Q: Which surface of the target does this nanobody cover? The target is an Smr domain-containing protein from Eubacteriales, possibly just one domain of it.

Target sequence: MKVDLHRMRVWEAAMYLNEAVNNAPENIKEIIVIHGYHNGTSLLDMVRKDFINKRVGKKLLGINQGITSLILN

Starting nanobody: QVQLQESGGGLVQPGGSLRLSCAASGSLFRSSMMGWYRQDPGKGRELVALITIDGIAFYAGSVKGRFTISRDNAKNTVYLEMSSLKPEDTAVYYCNASRLGSSGIPERFWGQGTQVTVSS

Predicted structure:
Amino acid sequence: MKVDLHRMRVWEAAMYLNEAVNNAPENIKEIIVIHGYHNGTSLLDMVRKDFINKRVGKKLLGINQGITSLILN
Amino acid sequence: QVQLQESGGGLVQPGGSLRLSCAASGSLFRSSMMGWYRQDPGKGRELVALITIDGIAFYAGSVKGRFTISRDNAKNTVYLEMSSLKPEDTAVYYCNASRLGSSGIPERFWGQGTQVTVSS
């Protein structure tokens, strides 16, 4: 499951991502979050540092700095 | 003071269509991510659809492909076009506006709700 946060304000993206995680089907174990990197780090920081949801077990920070994977419990 | 007003609910047969509307004050609308939520009596309020200020939509899995959210910024109105309606879509539908408050804390505003009943 992919969620693209581009063109969102940070506060919108946080609320949008929270709803996406909460409403992901039970069989979805990974949400691939596309947030970018080159136009500032505020979305990256929100996803990697600030975003908390009890359904998220861990975050995978891959080679692509514009993407973060949320591993769901 | 009413800042969000829903309309367009009603009784419809299975397979039918309805269009919900939610009018907001211009300042609230322009600063808000808009959404539709629904609730059965005795149950929690569940997300149906969201639309960002710039028009990016998200749908709950149960309505994806059947419902469309849109916003008309000239009319300060968000719409939910519902098609292929099922009895399980029966609920009170609430309009929501969510924005960043002056303190940096999100603010959420709710309409009064409109009843949608899908029954033979």

A: It covers a helical face made of target W11, E12, M15, Y16, E19, A20 and N23, plus R7, M8 and R9 in the preceding loop. CDR2 supplies most of the contacts, helped by CDR1, CDR3 and the framework. Numbering is sequential along each chain, with no antibody scheme. Both the structures and the binding changes here are computed, not measured.

Q: Would swapping the starting design for the I53->D candidate improve our hit?

A: No, a setback is predicted. Binder I53 in CDR2 rests against target R9, W11 and E12, with a backbone hydrogen bond to E12. The aspartate candidate has no reliable pose, but losing a hydrophobic side chain and putting an acid beside E12 could both hurt.

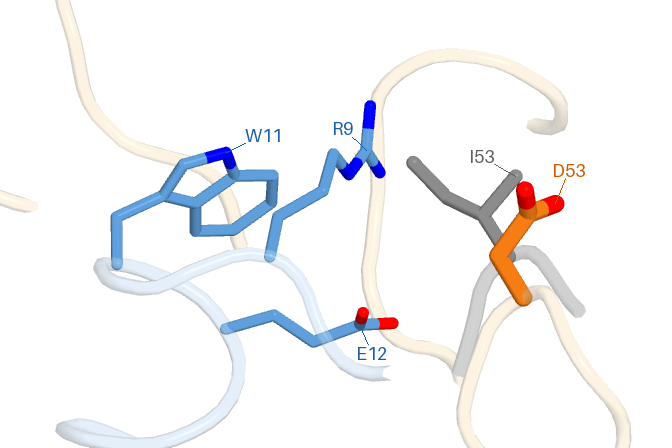
I53->D beside target R9, W11 and E12, with the old side chain gray, the new one orange and target residues blue. Here and below, any dashes link polar atoms that lie close in one sampled model; the discussion ignores those that don't recur across predictions.

Q: So if I introduce S98->T, does binding go down?

A: No, predicted binding holds steady. Serine and threonine at this CDR3 position both touch target M15, and binder M33 picks up a contact with target E12 to no evident benefit. S98 stays.

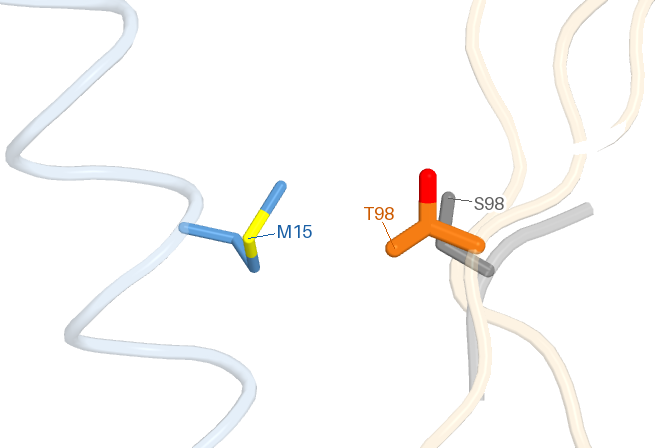
S98->T beside target M15.

Q: Would you expect I53->A with L100->T to help this binder engage the target?

A: No, I expect them to hinder it badly. Binder I53 and, in CDR3, L100 both lean on target W11, so shrinking them plausibly strips hydrophobic cover from its ring. The candidate cannot be placed confidently, and the two effects cannot be separated.

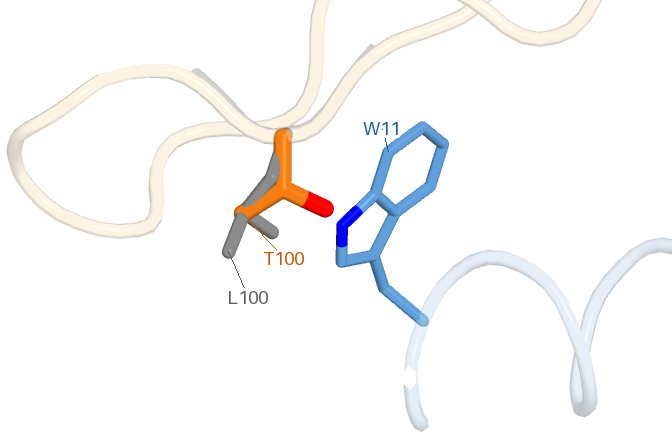
L100->T near target W11, with the candidate laid onto the earlier pose.

Q: Tell me whether the R99->K candidate gains or loses affinity.

A: Neither; predicted affinity is about unchanged. Either side chain at this CDR3 position only grazes target W11, and the positive charge is preserved. R99 stays.

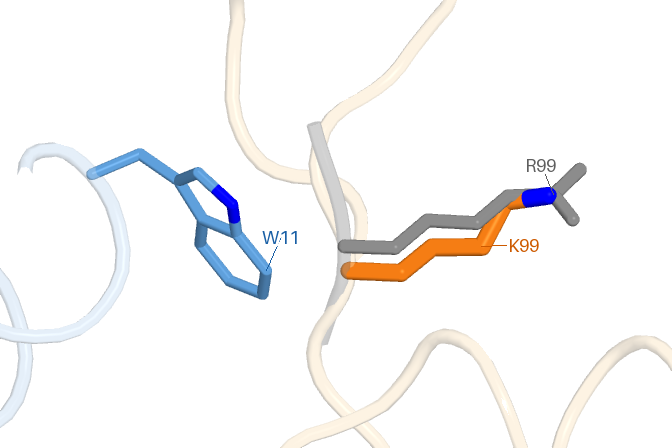
R99->K near target W11.

Q: What happens to binding with L50->H?

A: It is predicted to go down. Binder L50 in CDR2 lies against target E19. A rigid, more polar ring may fit that space less well than leucine, though there is no dependable pose to confirm it.

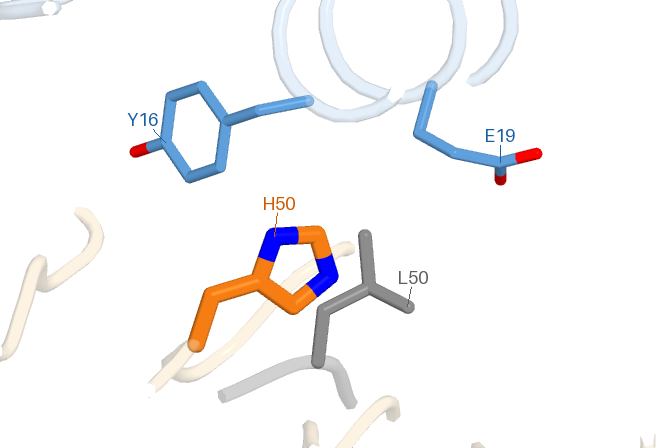
L50->H beside target Y16 and E19.

Q: Is this binder improved by F58->D?

A: It appears not; modelled binding worsens. Binder F58 in CDR2 sits against target Y16 and A20. The new contacts are uncertain, but aspartate gives up the aromatic surface and brings negative charge toward a face that already carries target E19.

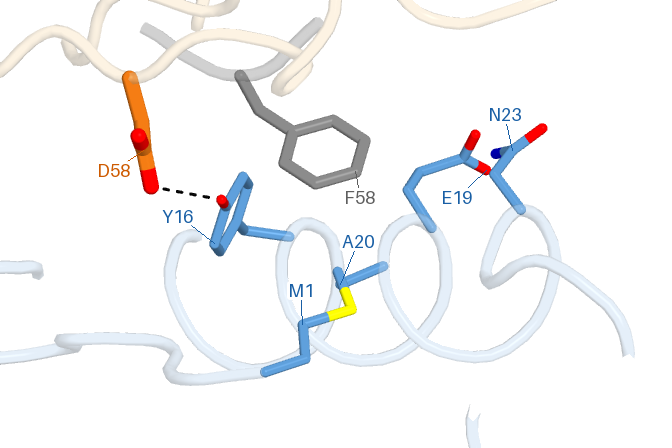
F58->D among target Y16, E19, A20 and N23.

Q: Would swapping the running best for the S98->Y candidate improve our hit?

A: No, the prediction is a lateral change. Tyrosine keeps serine's contact with target M15 and reaches E19, while binder A57 loses its backbone hydrogen bond to target Y16. Gain and loss may cancel, and the substitution is not kept.

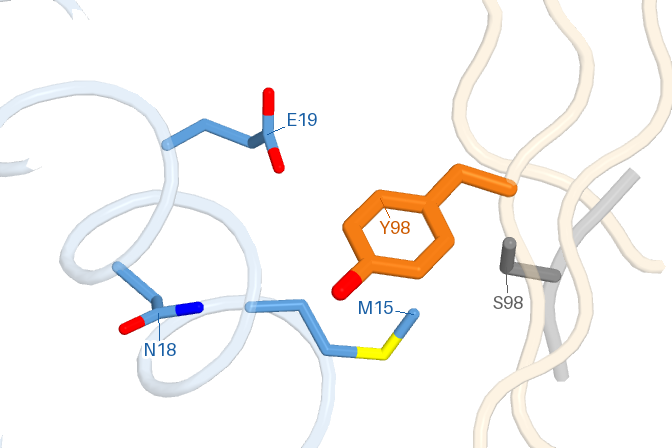
S98->Y beside target M15, N18 and E19.

Q: If I introduce L50->N and F58->D together, does binding go down?

A: Yes, predicted binding drops. The pair replaces hydrophobic side chains lying against target E19, Y16 and A20 with small polar ones, and no trustworthy pose emerges. Since F58->D is harmful alone, this says little about the asparagine.

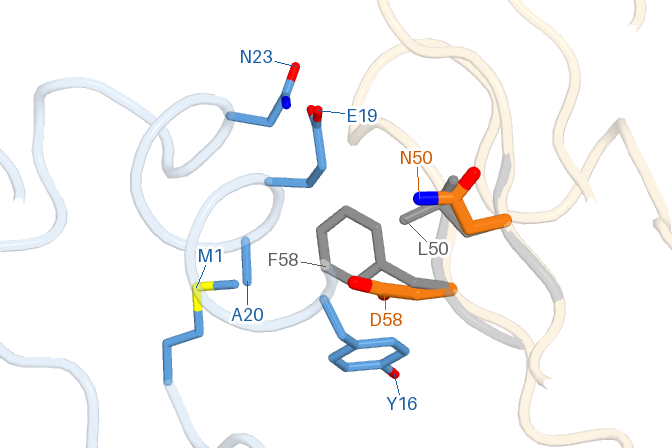
L50->N and F58->D near target Y16, E19 and A20, with the candidate laid onto the earlier pose.

Q: Would you expect I56->Y to help engagement?

A: No, modelled engagement seems unaffected. Binder I56 in CDR2 touches target R7 and M8, whereas tyrosine touches only R7. Binder M33 gains target E12, but binder L47, L50 and T52 lose target N23, E19 and M8, respectively. The contacts don't explain why those losses cost so little. The starting design remains the running best.

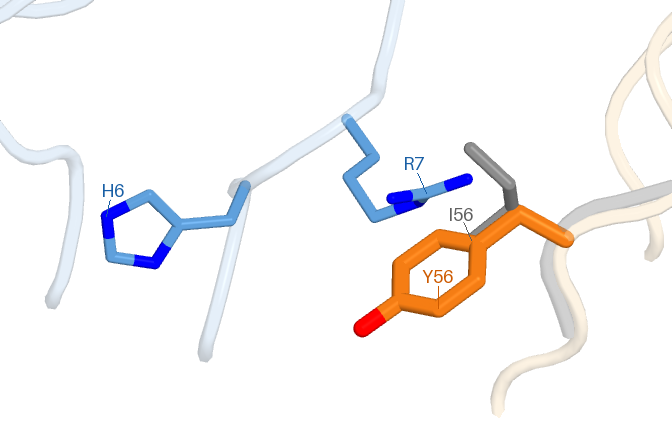
I56->Y beside target H6 and R7, with the old binder laid onto the new pose.

Q: Does the candidate with D54->Y and A57->H gain or lose affinity?

A: It loses predicted affinity. In CDR2, D54 forms a salt bridge with target R9, and A57 makes a backbone hydrogen bond to target Y16. Neutral tyrosine cannot keep the salt bridge, which is one possible cause, but with two substitutions and an uncertain pose the blame stays open.

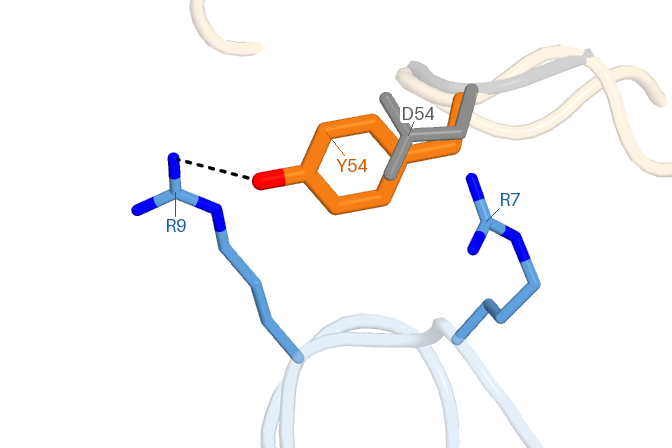
D54->Y beside target R7 and R9.

Q: What happens to binding with S31->T and S98->F?

A: It is predicted to stay put. At binder position 31 in CDR1, serine and threonine alike only brush target W11. Phenylalanine at 98 keeps target M15 and adds W11, so there seems to be room for a ring but no clear reward. Neither substitution is kept.

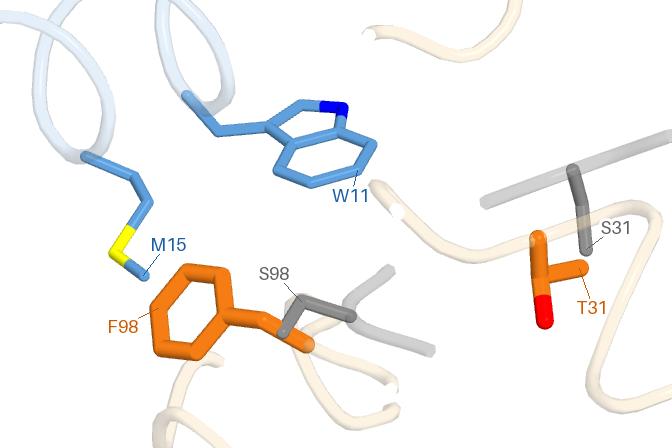
S31->T and S98->F near target W11 and M15.

Q: Is this binder improved by F58->R?

A: It appears so: predicted binding rises sharply, making this the running best. Phenylalanine touches target Y16 and A20. Arginine keeps Y16 and extends to target D4, lying against it, forming a salt bridge, and hydrogen bonding to the backbones of D4 and H6. Its long stem and charged tip seem to anchor the binder beyond the helix.

Elsewhere, binder M33 gains target E12, and binder L47 trades target N23 for Y16. Binder Y37 loses its hydrogen bond to target E19, and binder L50 also leaves E19, apparently an affordable price.

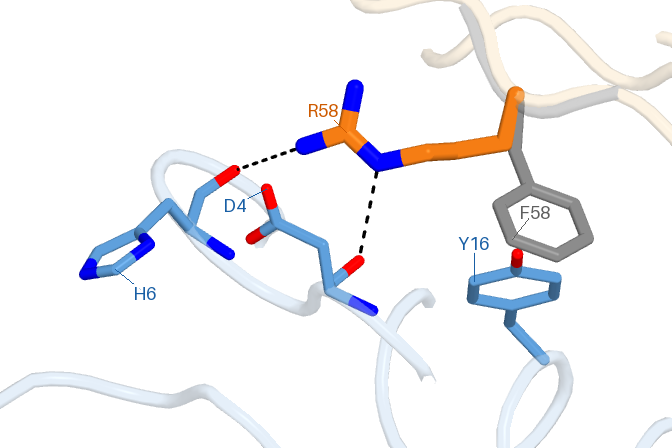
F58->R beside target D4, H6 and Y16, with the old binder laid onto the new pose.

Q: Would swapping the running best for a candidate that adds M33->N and R108->I improve our hit?

A: No, a large setback is predicted. Binder M33 in CDR1 lies against target E12 and M15, while R108 in CDR3 touches target M15 and forms a salt bridge with E19. Asparagine is shorter and more polar than methionine, and isoleucine has no charge to pair with E19. Either could hurt, and the pose is too uncertain to say more.

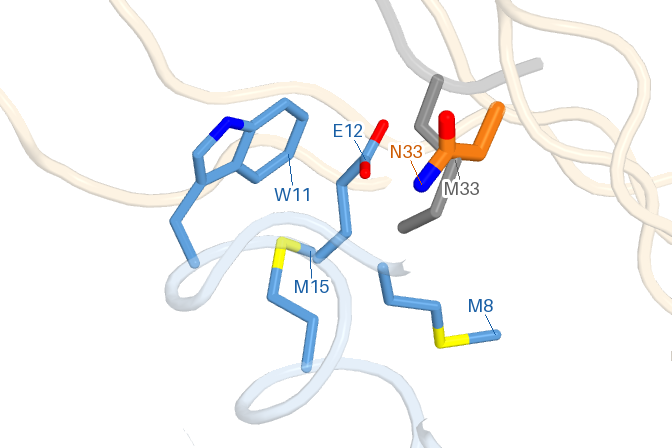
M33->N among target M8, W11, E12 and M15.

Q: So if I introduce L50->K and D54->E, does binding go down?

A: Yes, predicted binding drops steeply. Lysine keeps leucine's contact with target Y16 and adds a salt bridge to E19, while glutamate preserves the bridge to target R9 and also rests against it. Binder Y37 regains its hydrogen bond to target E19 and binder R58 reaches target M8, but binder I53 loses target R9 and binder S98 loses target M15.

These contacts don't account for so large a fall. Burying a charge in place of leucine might cost more than the new salt bridge repays, though neither substitution is seen alone.

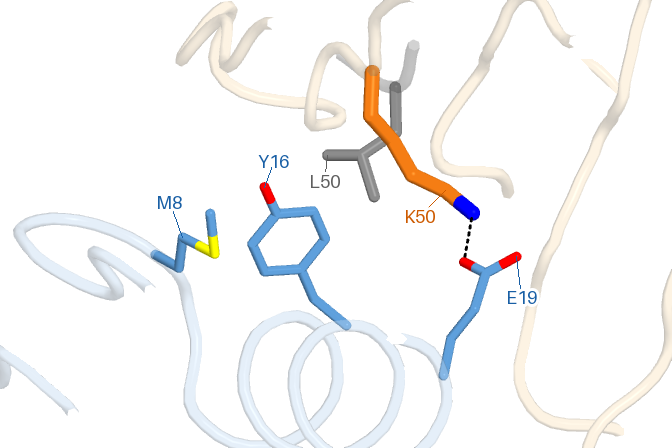
L50->K beside target M8, Y16 and E19.

Q: Would you expect I53->Y with S98->M to help this binder engage the target?

A: No, they are expected to hinder it. Tyrosine retains the backbone hydrogen bond to target E12 but loses isoleucine's contacts with R9 and W11. Methionine, like serine, touches target M15. The binder also shifts, with its Y37 coming away from target E19 and its L47 from target Y16. A poor fit for the ring at 53 is plausible, but the methionine may contribute.

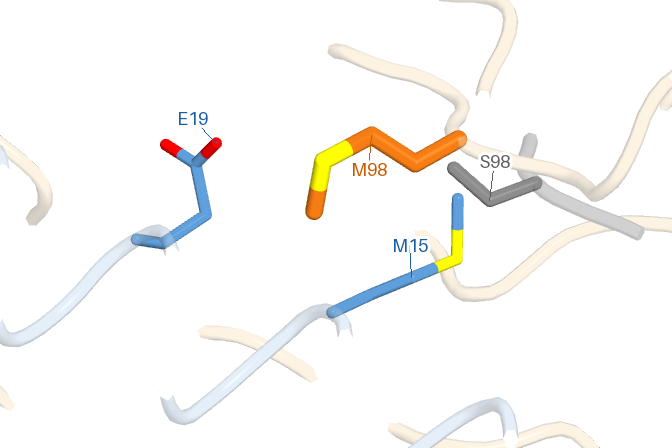
S98->M beside target M15 and E19.

Q: Tell me whether the candidate with R58->I and S98->Y gains or loses affinity.

A: It loses predicted affinity. Isoleucine touches target M8 and Y16 but gives up the salt bridge to D4 and the hydrogen bonds to D4 and H6. Tyrosine at 98 keeps target M15 and adds W11. Binder I56 takes over from T52 against target M8, and binder L47 loses target Y16. Since S98->Y is neutral in the starting design, the lost arginine is the likelier cause.

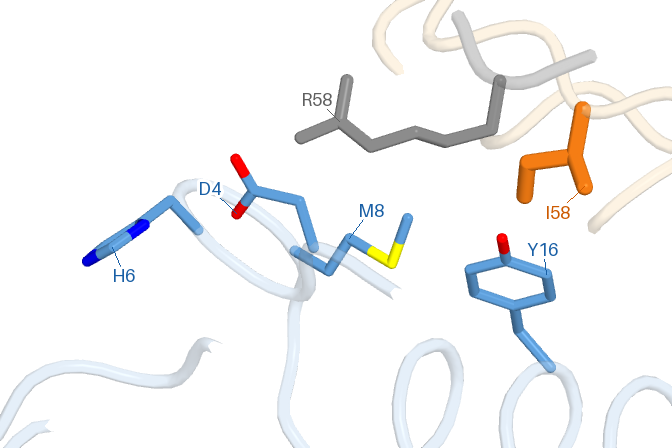
R58->I among target D4, H6, M8 and Y16.

Q: What happens to binding with R58->K and R99->Y?

A: It is predicted to go up, and both substitutions pass into the running best. Lysine keeps target Y16 and the hydrogen bond to the backbone of D4, though not the salt bridge or the bond to H6. Tyrosine at 99, like arginine, only skims target W11.

Binder Y37 recovers its hydrogen bond to target E19, binder L47 also meets E19, and binder P106 gains target W11 as binder I53 loses it. The binder may settle better on the helix, but the contacts offer no clear explanation, and neither substitution can take the credit alone.

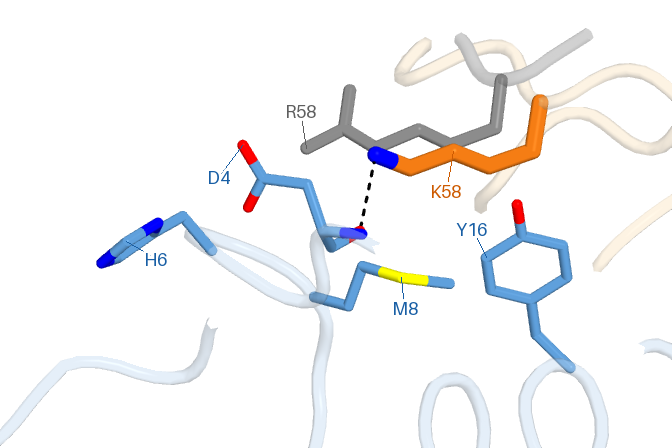
R58->K among target D4, H6, M8 and Y16.

Q: Is this binder improved by K58->L?

A: It appears not; modelled binding worsens. Leucine lies against target Y16, E19 and A20 but cannot make lysine's hydrogen bond to D4. Binder L47 trades target Y16 for N23, and binder L50 and T52 gain target E19 and Y16, respectively. Extra contact along the helix apparently cannot replace the link to D4, so K58 stays.

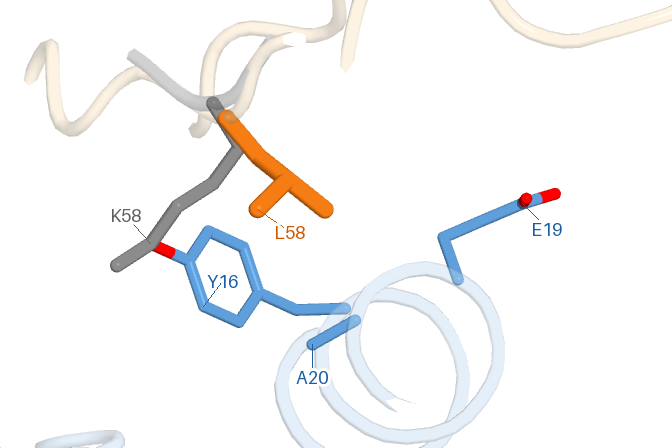
K58->L beside target Y16, E19 and A20, with the old binder laid onto the new pose.

Q: Would swapping the running best for the I53->W candidate improve our hit?

A: No, the prediction is a severe setback. Tryptophan still touches target R9, but the backbone hydrogen bond to E12 disappears, as does the salt bridge from binder D54 to R9. A new backbone hydrogen bond between binder S31 and target R9 does not seem to compensate. The bulky ring probably pushes this part of CDR2 out of place.

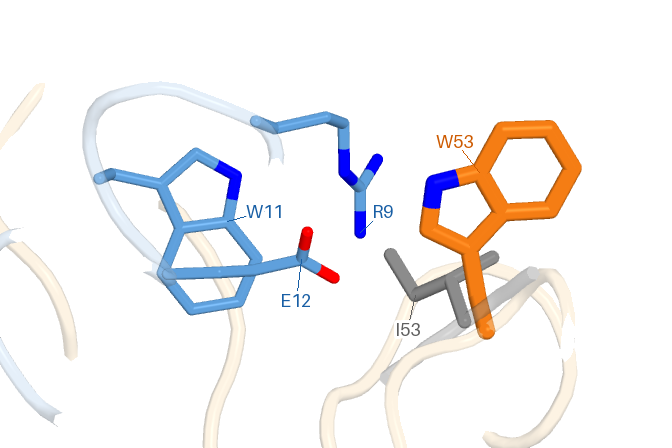
I53->W beside target R9, W11 and E12.

Q: Which design comes out best overall?

A: The one carrying F58->K and R99->Y relative to the start. It is predicted to bind far better than the starting design, and its modelled interface is confident.

Final nanobody: QVQLQESGGGLVQPGGSLRLSCAASGSLFRSSMMGWYRQDPGKGRELVALITIDGIAKYAGSVKGRFTISRDNAKNTVYLEMSSLKPEDTAVYYCNASYLGSSGIPERFWGQGTQVTVSS

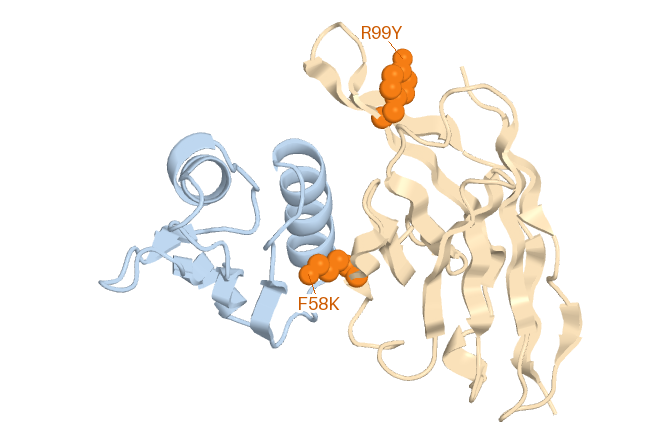
The whole final complex, with the target pale blue, the binder pale orange, and the side chains from F58->K and R99->Y as orange spheres.

Q: So what does this target want from a binder?

A: The predictions favor a long, positively charged side chain at binder position 58, lying along target Y16 and hydrogen bonding to the backbone of D4. Arginine and lysine both do this, while candidates with aspartate, isoleucine or leucine there lose ground. They also favor isoleucine at 53, against target R9 with a backbone hydrogen bond to E12, next to binder D54 and its salt bridge to R9.

Along the helix, the favored design covers target W11 and M15 with hydrophobic binder M33, L100 and P106, and target Y16 with binder L47 and L50. Binder Y37 and R108 give target E19 its polar partners. Evidence for most of these comes only from contacts or paired substitutions. Binder positions 31, 56, 98 and 99 appear more tolerant.

The predictions argue against an acid or a bulky ring at 53, against polar or charged replacements for L50, and against assuming that an added contact or salt bridge means a better design.